Engineer: The target is an SGNH hydrolase-type esterase domain-containing protein from Flavobacteriales, possibly just one domain of it.

Target sequence: MTNCLFFGDSITYGVYDGILGGWVDNLKKYCHWRYCNDDSKEVSIFNMGIGGETTEGLIKRFDVEFVARKSPFDNLIFLCYHLIY

Starting minibinder, 92 residues: SDEFELYDDGDTFVLRFRFDDGLTVEVLLPKRFDVKNVVVRVIRDRKGNIMVTVAKLERSDDELERLVQESQEKYARERYGDDLEVSVERLN

Predicted structure:
């Protein structure tokens, strides 16, 4: 079992994607469907986005929230942050 | 040309990206993330939107990494358009 943990802001959370869902949530649905239908590798997607978060906020929560969700096997970590110029 | 720096400030790792137009972006990483086997992607459009993705793999999974990155790029093109600059840096 592989756990994929997605930390990030409102884009990761999917705040603005109420009709079609956010890209992380759609990836979760796809991986779940694939496992249930194709006997493919089990991949668990965790959407850990927080609206308005910066990497400063990430520093404060990362260790606790990672340990709570990590797999004893394989873990992939994605930090996905959106900035406006 | 764009510039990329990585440094350790004692409590965190800091990724600093300088764009040609003088914009500087800093991303803080927790020390547990250690900067080995890390891929950094920066996606920028003409309107000032910047998306930064940092991926850490405890074990290599090239297929899953590509799936995630392709999903994010598809989303970025749908939301911000096709005129995107993508920069990729690998840290070992």
């Amino acid at each position: 079992m592989t756990n994929c943990l997605f930390f990030g802001d409102s884009i990761t959370y999917g705040v603005y994607d109420g009709i079609l869902g956010g890209w992380v949530d759609n990836l979760k649905k796809y991986c779940h469907w694939r496992y249930c239908n194709d006997d493919s590798k089990e991949v668990s997607i965790f959407n850990m986005g927080i609206g308005g978060e910066t990497t400063e906020g990430l520093i404060k929560r990362f260790d606790v929230e990672f340990v709570a969700r990590k797999s004893p096997f394989d873990n992939l970590i994605f930090l996905c942050y959106h900035l406006i110029y | 040309s764009d510039e990329f720096e990585l440094y350790d400030d004692g409590d965190t790792f800091v990724l600093r990206f300088r764009f040609d137009d003088g914009l500087t972006v800093e991303v803080l990483l927790p020390k547990r993330f250690d900067v080995k086997n890390v891929v950094v992607r920066v996606i920028r459009d003409r309107k000032g939107n910047i998306m930064v993705t940092v991926a850490k793999l405890e074990r290599s999974d090239d297929e899953l990494e590509r799936l995630v990155q392709e999903s994010q790029e598809k989303y970025a093109r749908e939301r911000y358009g096709d005129d995107l600059e993508v920069s990729v840096e690998r840290l070992n």

What does the site look like?

Analyst: The binder's fifth strand pairs with a largely hydrophobic target strand running from Asn75 to Leu83. Its first helix lies against the target's Trp23 and Leu27, and a loop meets Ile59 and Phe62. All structures and binding outcomes here are computer predictions, not measurements.

Engineer: What does F33H do in that binder loop?

Analyst: It is predicted to be harmless, with no gain, so the starting design stays. Phe33 packs against the target's Ile77 and Leu79, while the more polar histidine finds no steady partner. That packing appears dispensable here.

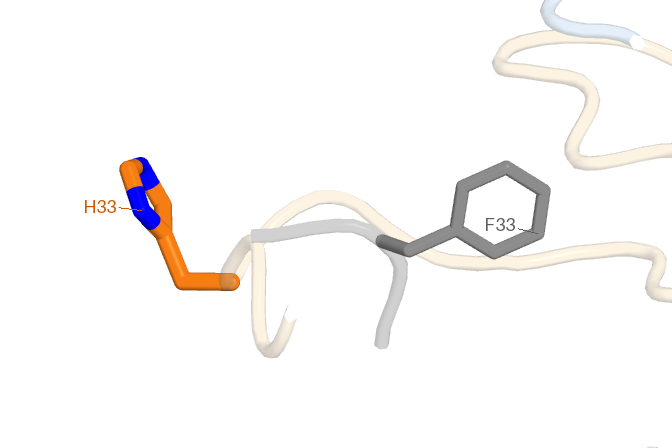
F33H, with no target residue near enough to draw; close-ups show old side chains in gray, new ones in orange and target residues in blue. Only one of the repeated predictions is pictured each time, with dashes for its possible hydrogen bonds; only those that persist from model to model count as bonds in the text.

Engineer: And A55P in the pairing strand, with R79P in the helix?

Analyst: This variant ranks far lower and cannot be placed reliably on the target. Ala55 originally rests on the target's Phe78, and Arg79 only grazes Ile11, Tyr16 and Asp17. Proline lacks a backbone NH and disrupts both strands and helices, so either substitution could be responsible.

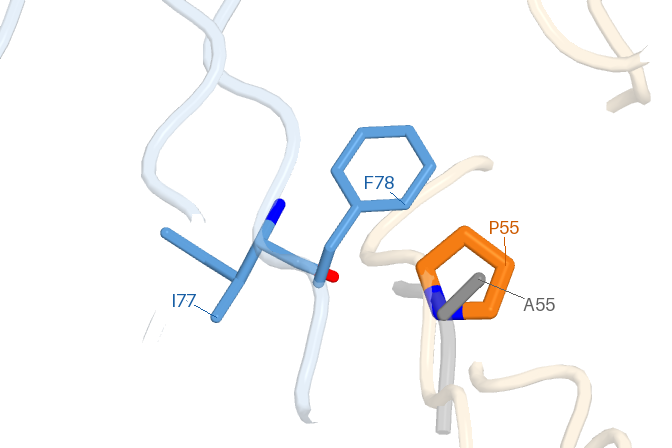
A55P beside the target's Ile77 and Phe78.

Engineer: What about P30E in the loop and Q72W in the helix?

Analyst: Binding is predicted to be much weaker. Glutamate keeps proline's contact with the target's Ile59 but loses Phe62, and the binder's Thr12 and Leu28 also leave Ile59. Tryptophan, like glutamine, meets the target's Trp23. A charge may suit the hydrophobic patch poorly, though the two effects cannot be separated.

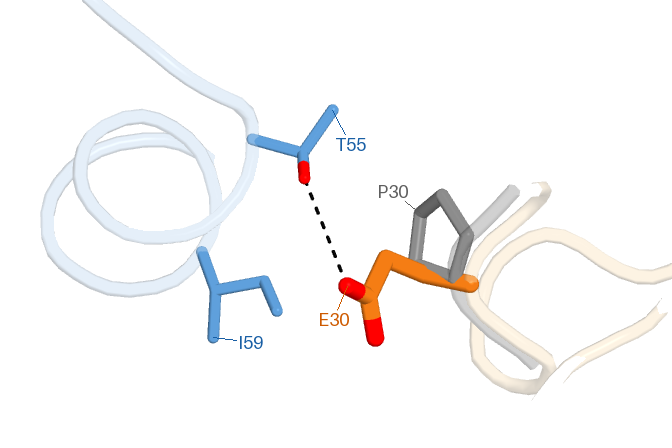
P30E with the target's Thr55 and Ile59.

Engineer: How does V52I fare in the pairing strand?

Analyst: It ranks higher and becomes the best design so far. Isoleucine preserves the backbone hydrogen bonding to the target's Tyr81 and now packs against that residue too. The extra carbon probably fills space while retaining the branched shape that strands favor.

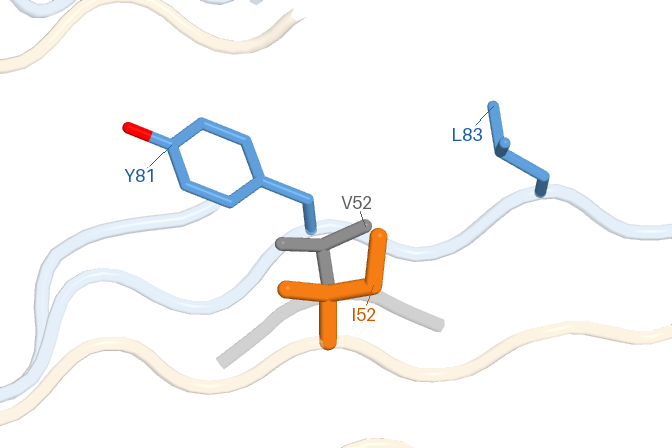
V52I near the target's Tyr81 and Leu83.

Engineer: Further along that strand, what about K56W with L57E?

Analyst: The ranking is essentially unchanged, so neither is kept. Tryptophan adds packing to the existing backbone pairing with the target's Ile77, and glutamate still touches Leu76, as leucine does. The binder's Ile52 loses its packing on Tyr81, so gains and losses may cancel.

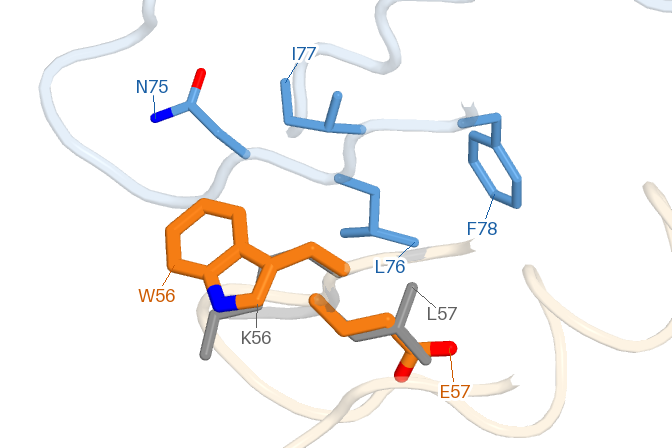
K56W and L57E along the target's Asn75, Leu76, Ile77 and Phe78.

Engineer: And L57E alone?

Analyst: That is predicted to be harmful. The contact with the target's Leu76 lapses, and the binder's neighboring Glu58 loses hydrogen bonds and packing with Asn75. Leucine seems to steady this end of the strand, and Trp56 may compensate for its loss in the previous variant.

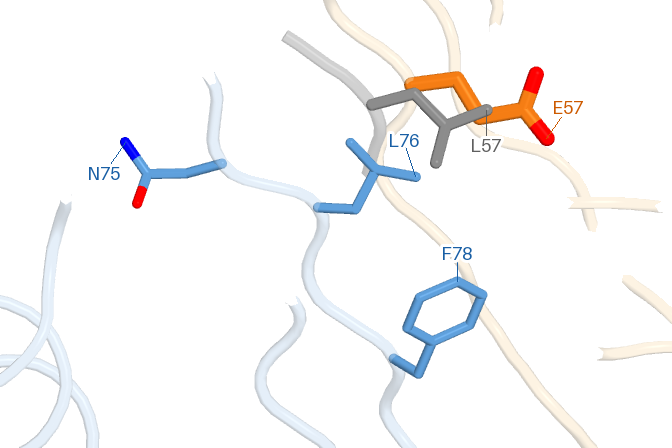
L57E by the target's Asn75, Leu76 and Phe78.

Engineer: What happens with V54L and E58Y, both in that strand?

Analyst: The variant is expected to be a weaker binder. Leucine retains backbone pairing with the target's Leu79 and reaches Tyr81. Tyrosine packs on Asn75 and Ile77 but gives up glutamate's hydrogen bonds to Asn75. Those may matter more than escaping the like charge of the target's Asp74.

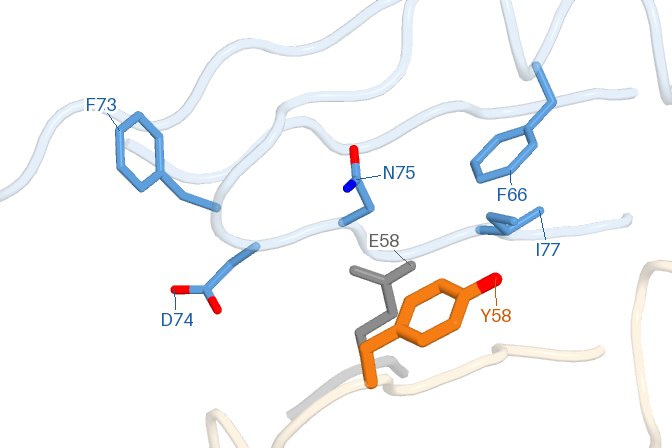
E58Y among the target's Phe66, Asp74, Asn75 and Ile77.

Engineer: And L57M with E58F?

Analyst: This pair ranks lower. Methionine takes over leucine's contact with the target's Leu76. Phenylalanine keeps backbone pairing with Asn75 and reaches Phe66 and Ile77, but its side chain cannot hydrogen-bond. Both aromatic variants suggest a polar preference at 58, although neither isolates it.

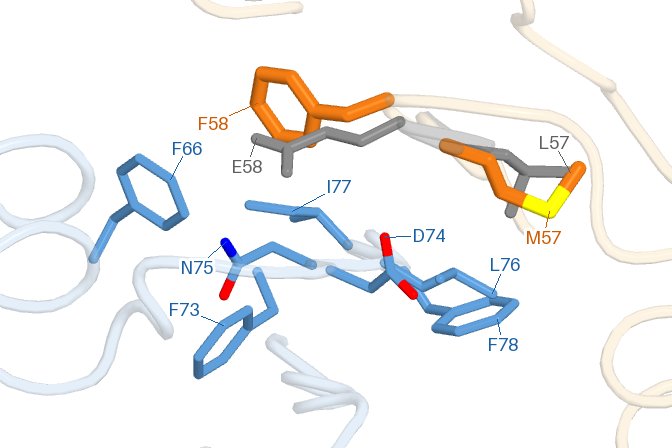
L57M and E58F near the target's Phe66, Asn75, Leu76 and Ile77.

Engineer: What about D61N, in the loop before the helix, with Q72F?

Analyst: The variant is predicted to bind more tightly and becomes the best design so far. Asp61 only brushes the target's Leu76, and asparagine has no steady contact. Phenylalanine extends glutamine's contact with the target's Trp23 to Phe78 and Cys80. Filling that hydrophobic space is a plausible explanation, though D61N may contribute.

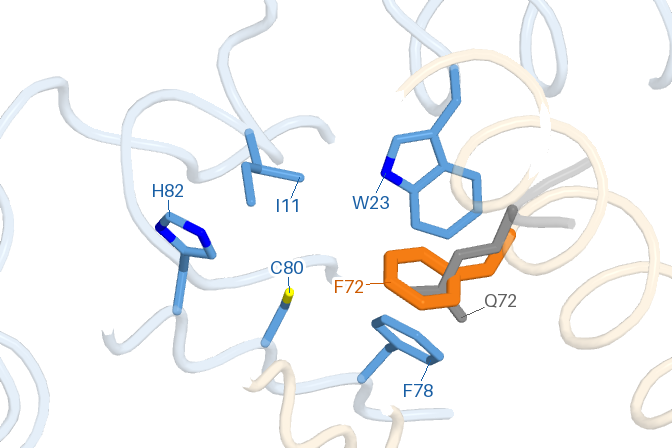
Q72F among the target's Trp23, Phe78 and Cys80.

Engineer: How about L28D in the third strand and R59G just after the pairing strand?

Analyst: Together they rank higher, making this the best design so far. Aspartate trades leucine's packing on the target's Thr55 and Ile59, and a backbone hydrogen bond to Tyr81, for one to Thr55. Glycine largely lets go of the target's Asp74. Meanwhile the binder's Val27 gains Thr55 and Leu83, and Pro30 gains Leu58, so the benefit may come from neighbors settling differently.

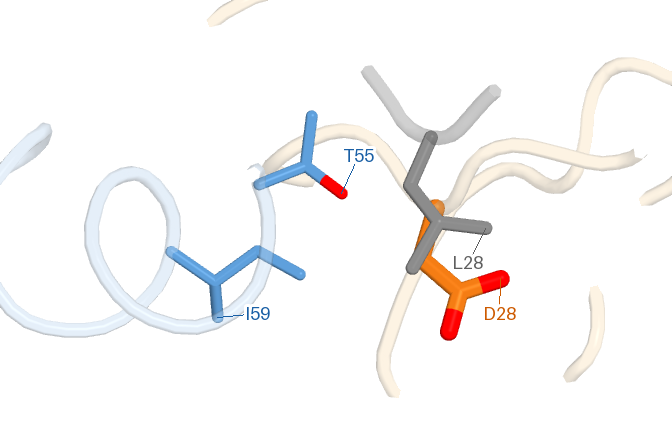
L28D beside the target's Thr55 and Ile59.

Engineer: What does P30I do in the loop?

Analyst: It is predicted to be very harmful. Isoleucine touches the same target residues, Leu58, Ile59 and Phe62, but the binder's Thr12 loses Ile59 and Val27 loses Thr55 and Leu83. Since the glutamate variant also ranks far lower, proline's rigid ring may shape the loop in a way hydrophobicity cannot replace.

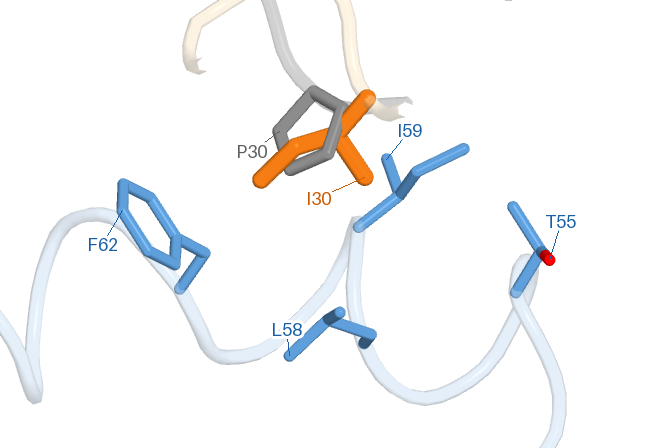
P30I against the target's Leu58, Ile59 and Phe62.

Engineer: And R32K in that loop, with S71V in the helix?

Analyst: A weaker binder is expected. Lysine spreads onto the target's Phe66 and Val67 but lacks arginine's salt bridge with Asp63. Valine, like serine, touches the target's Trp23. The lost bridge or valine's poor fit to helices could be the cost.

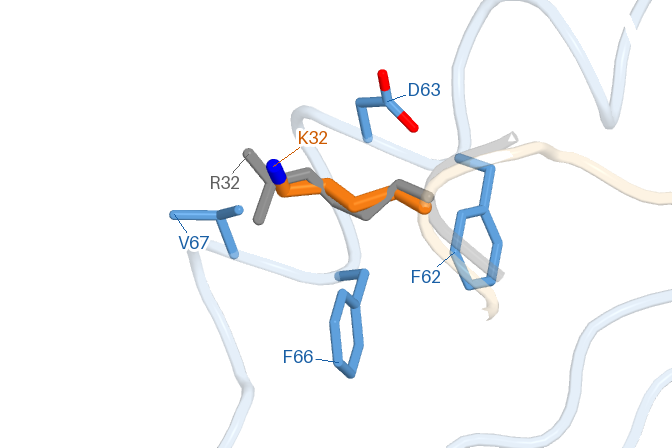
R32K with the target's Phe62, Asp63, Phe66 and Val67.

Engineer: What about F33K in the loop and Y75H in the helix?

Analyst: The variant ranks far lower. Lysine abandons phenylalanine's packing on the target's Phe62, Ile77 and Leu79. Histidine keeps tyrosine's contact with Trp23 but loses Ile11. The earlier tolerance of F33H hints that Tyr75 matters, but lysine is charged and the surrounding design has changed.

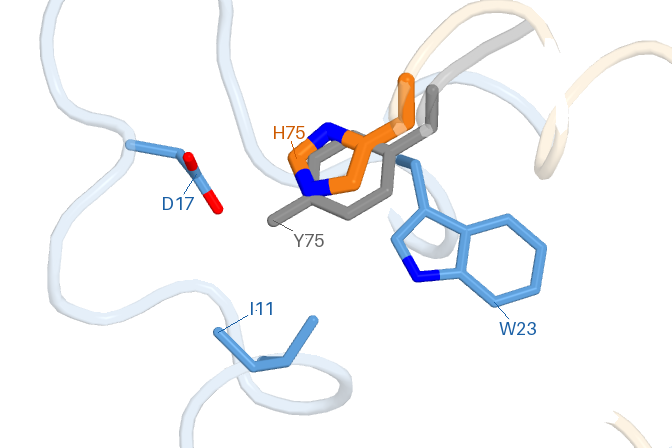
Y75H near the target's Ile11, Asp17 and Trp23.

Engineer: How do V54I in the pairing strand and F72V in the helix fare?

Analyst: The variant is predicted to bind far more weakly. Isoleucine preserves valine's pairing and packing with the target's Leu79. At 72, valine reaches Trp23 but loses Phe78 and Cys80. This again suggests that phenylalanine's reach matters, though V54I is not cleared.

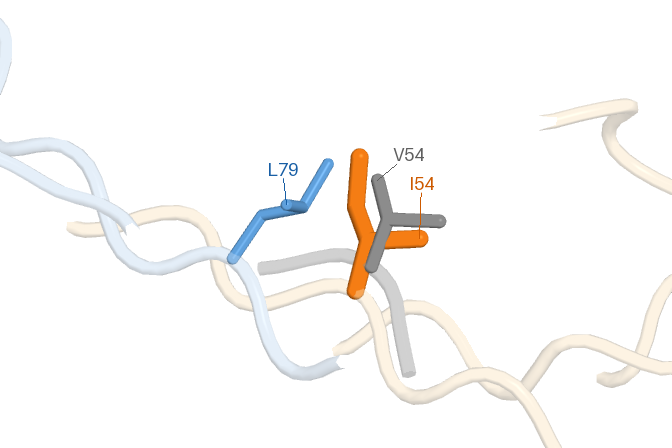
V54I against the target's Leu79.

Engineer: And E63D with S71L, both in the helix?

Analyst: They are predicted to be harmful together. The shorter aspartate loses the salt bridge to the target's Arg34, while leucine finds no partner beyond Trp23, which serine already touches. Both larger residues tried at 71 accompany a lost salt bridge, so their own effect is uncertain.

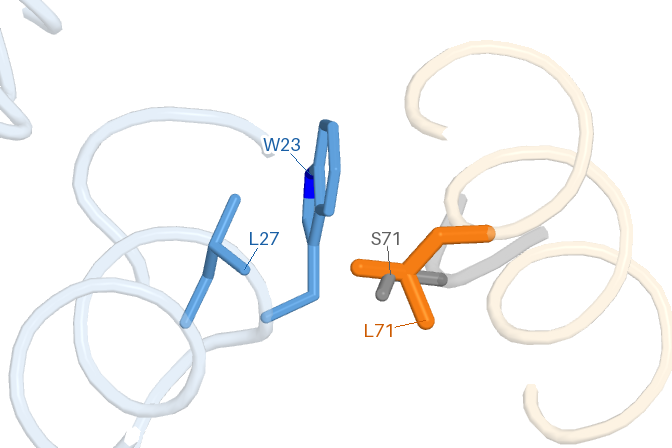
S71L by the target's Trp23 and Leu27.

Engineer: What about G59P and N61L in the loop before the helix?

Analyst: This variant ranks lower. Proline loses glycine's faint contact with the target's Asp74. Leucine packs on Thr2, Asp74 and Leu76, replacing a hydrogen bond that Asn61 now makes to Thr2. The loop may need flexibility, polarity or both.

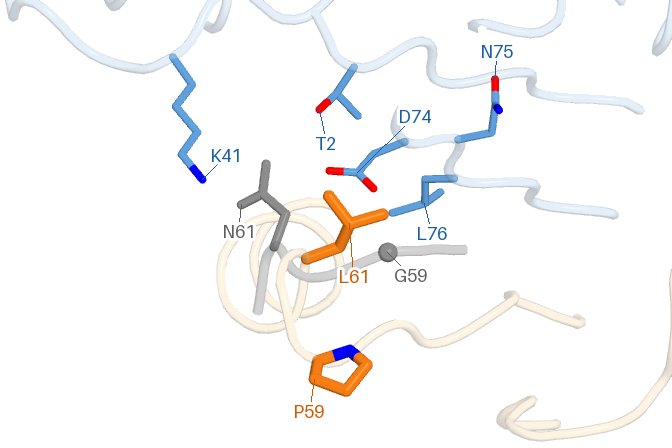
G59P and N61L near the target's Thr2, Asp74 and Leu76.

Engineer: Which design is best overall?

Analyst: The one carrying L28D, V52I, R59G, D61N and Q72F. It ranks far higher than the start, with a confidently predicted interface.

Final sequence: SDEFELYDDGDTFVLRFRFDDGLTVEVDLPKRFDVKNVVVRVIRDRKGNIMITVAKLEGSNDELERLVQESFEKYARERYGDDLEVSVERLN

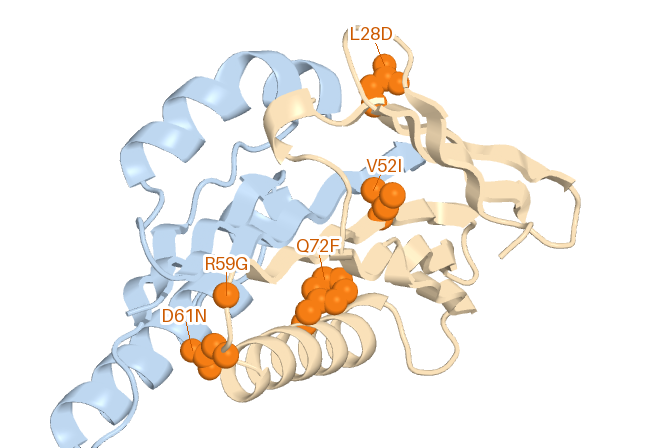
The final complex, with the target pale blue, the binder pale orange and side chains that differ from the start as orange spheres.

Engineer: So what does this target want from a binder?

Analyst: The predictions favor a binder strand, positions 50 to 58, paired along the target's Asn75 to Ile84, with hydrophobic Ile52 and Leu57. They favor Pro30 against the target's Leu58, Ile59 and Phe62. In the binder's helix, Leu64, Leu67 and Val68 cover hydrophobic surface, while aromatic Phe72 and Tyr75 meet the target's Trp23.

Evidence from paired substitutions also favors keeping the binder's Arg32 and Glu63 for salt bridges, Glu58 and Asn61 for hydrogen bonds, and flexible Gly59. The predictions argue against replacing Pro30 or introducing L57E alone and, less certainly, against shrinking Phe72 or Tyr75, putting proline in the strand or helix, and trading polar bonds for extra packing.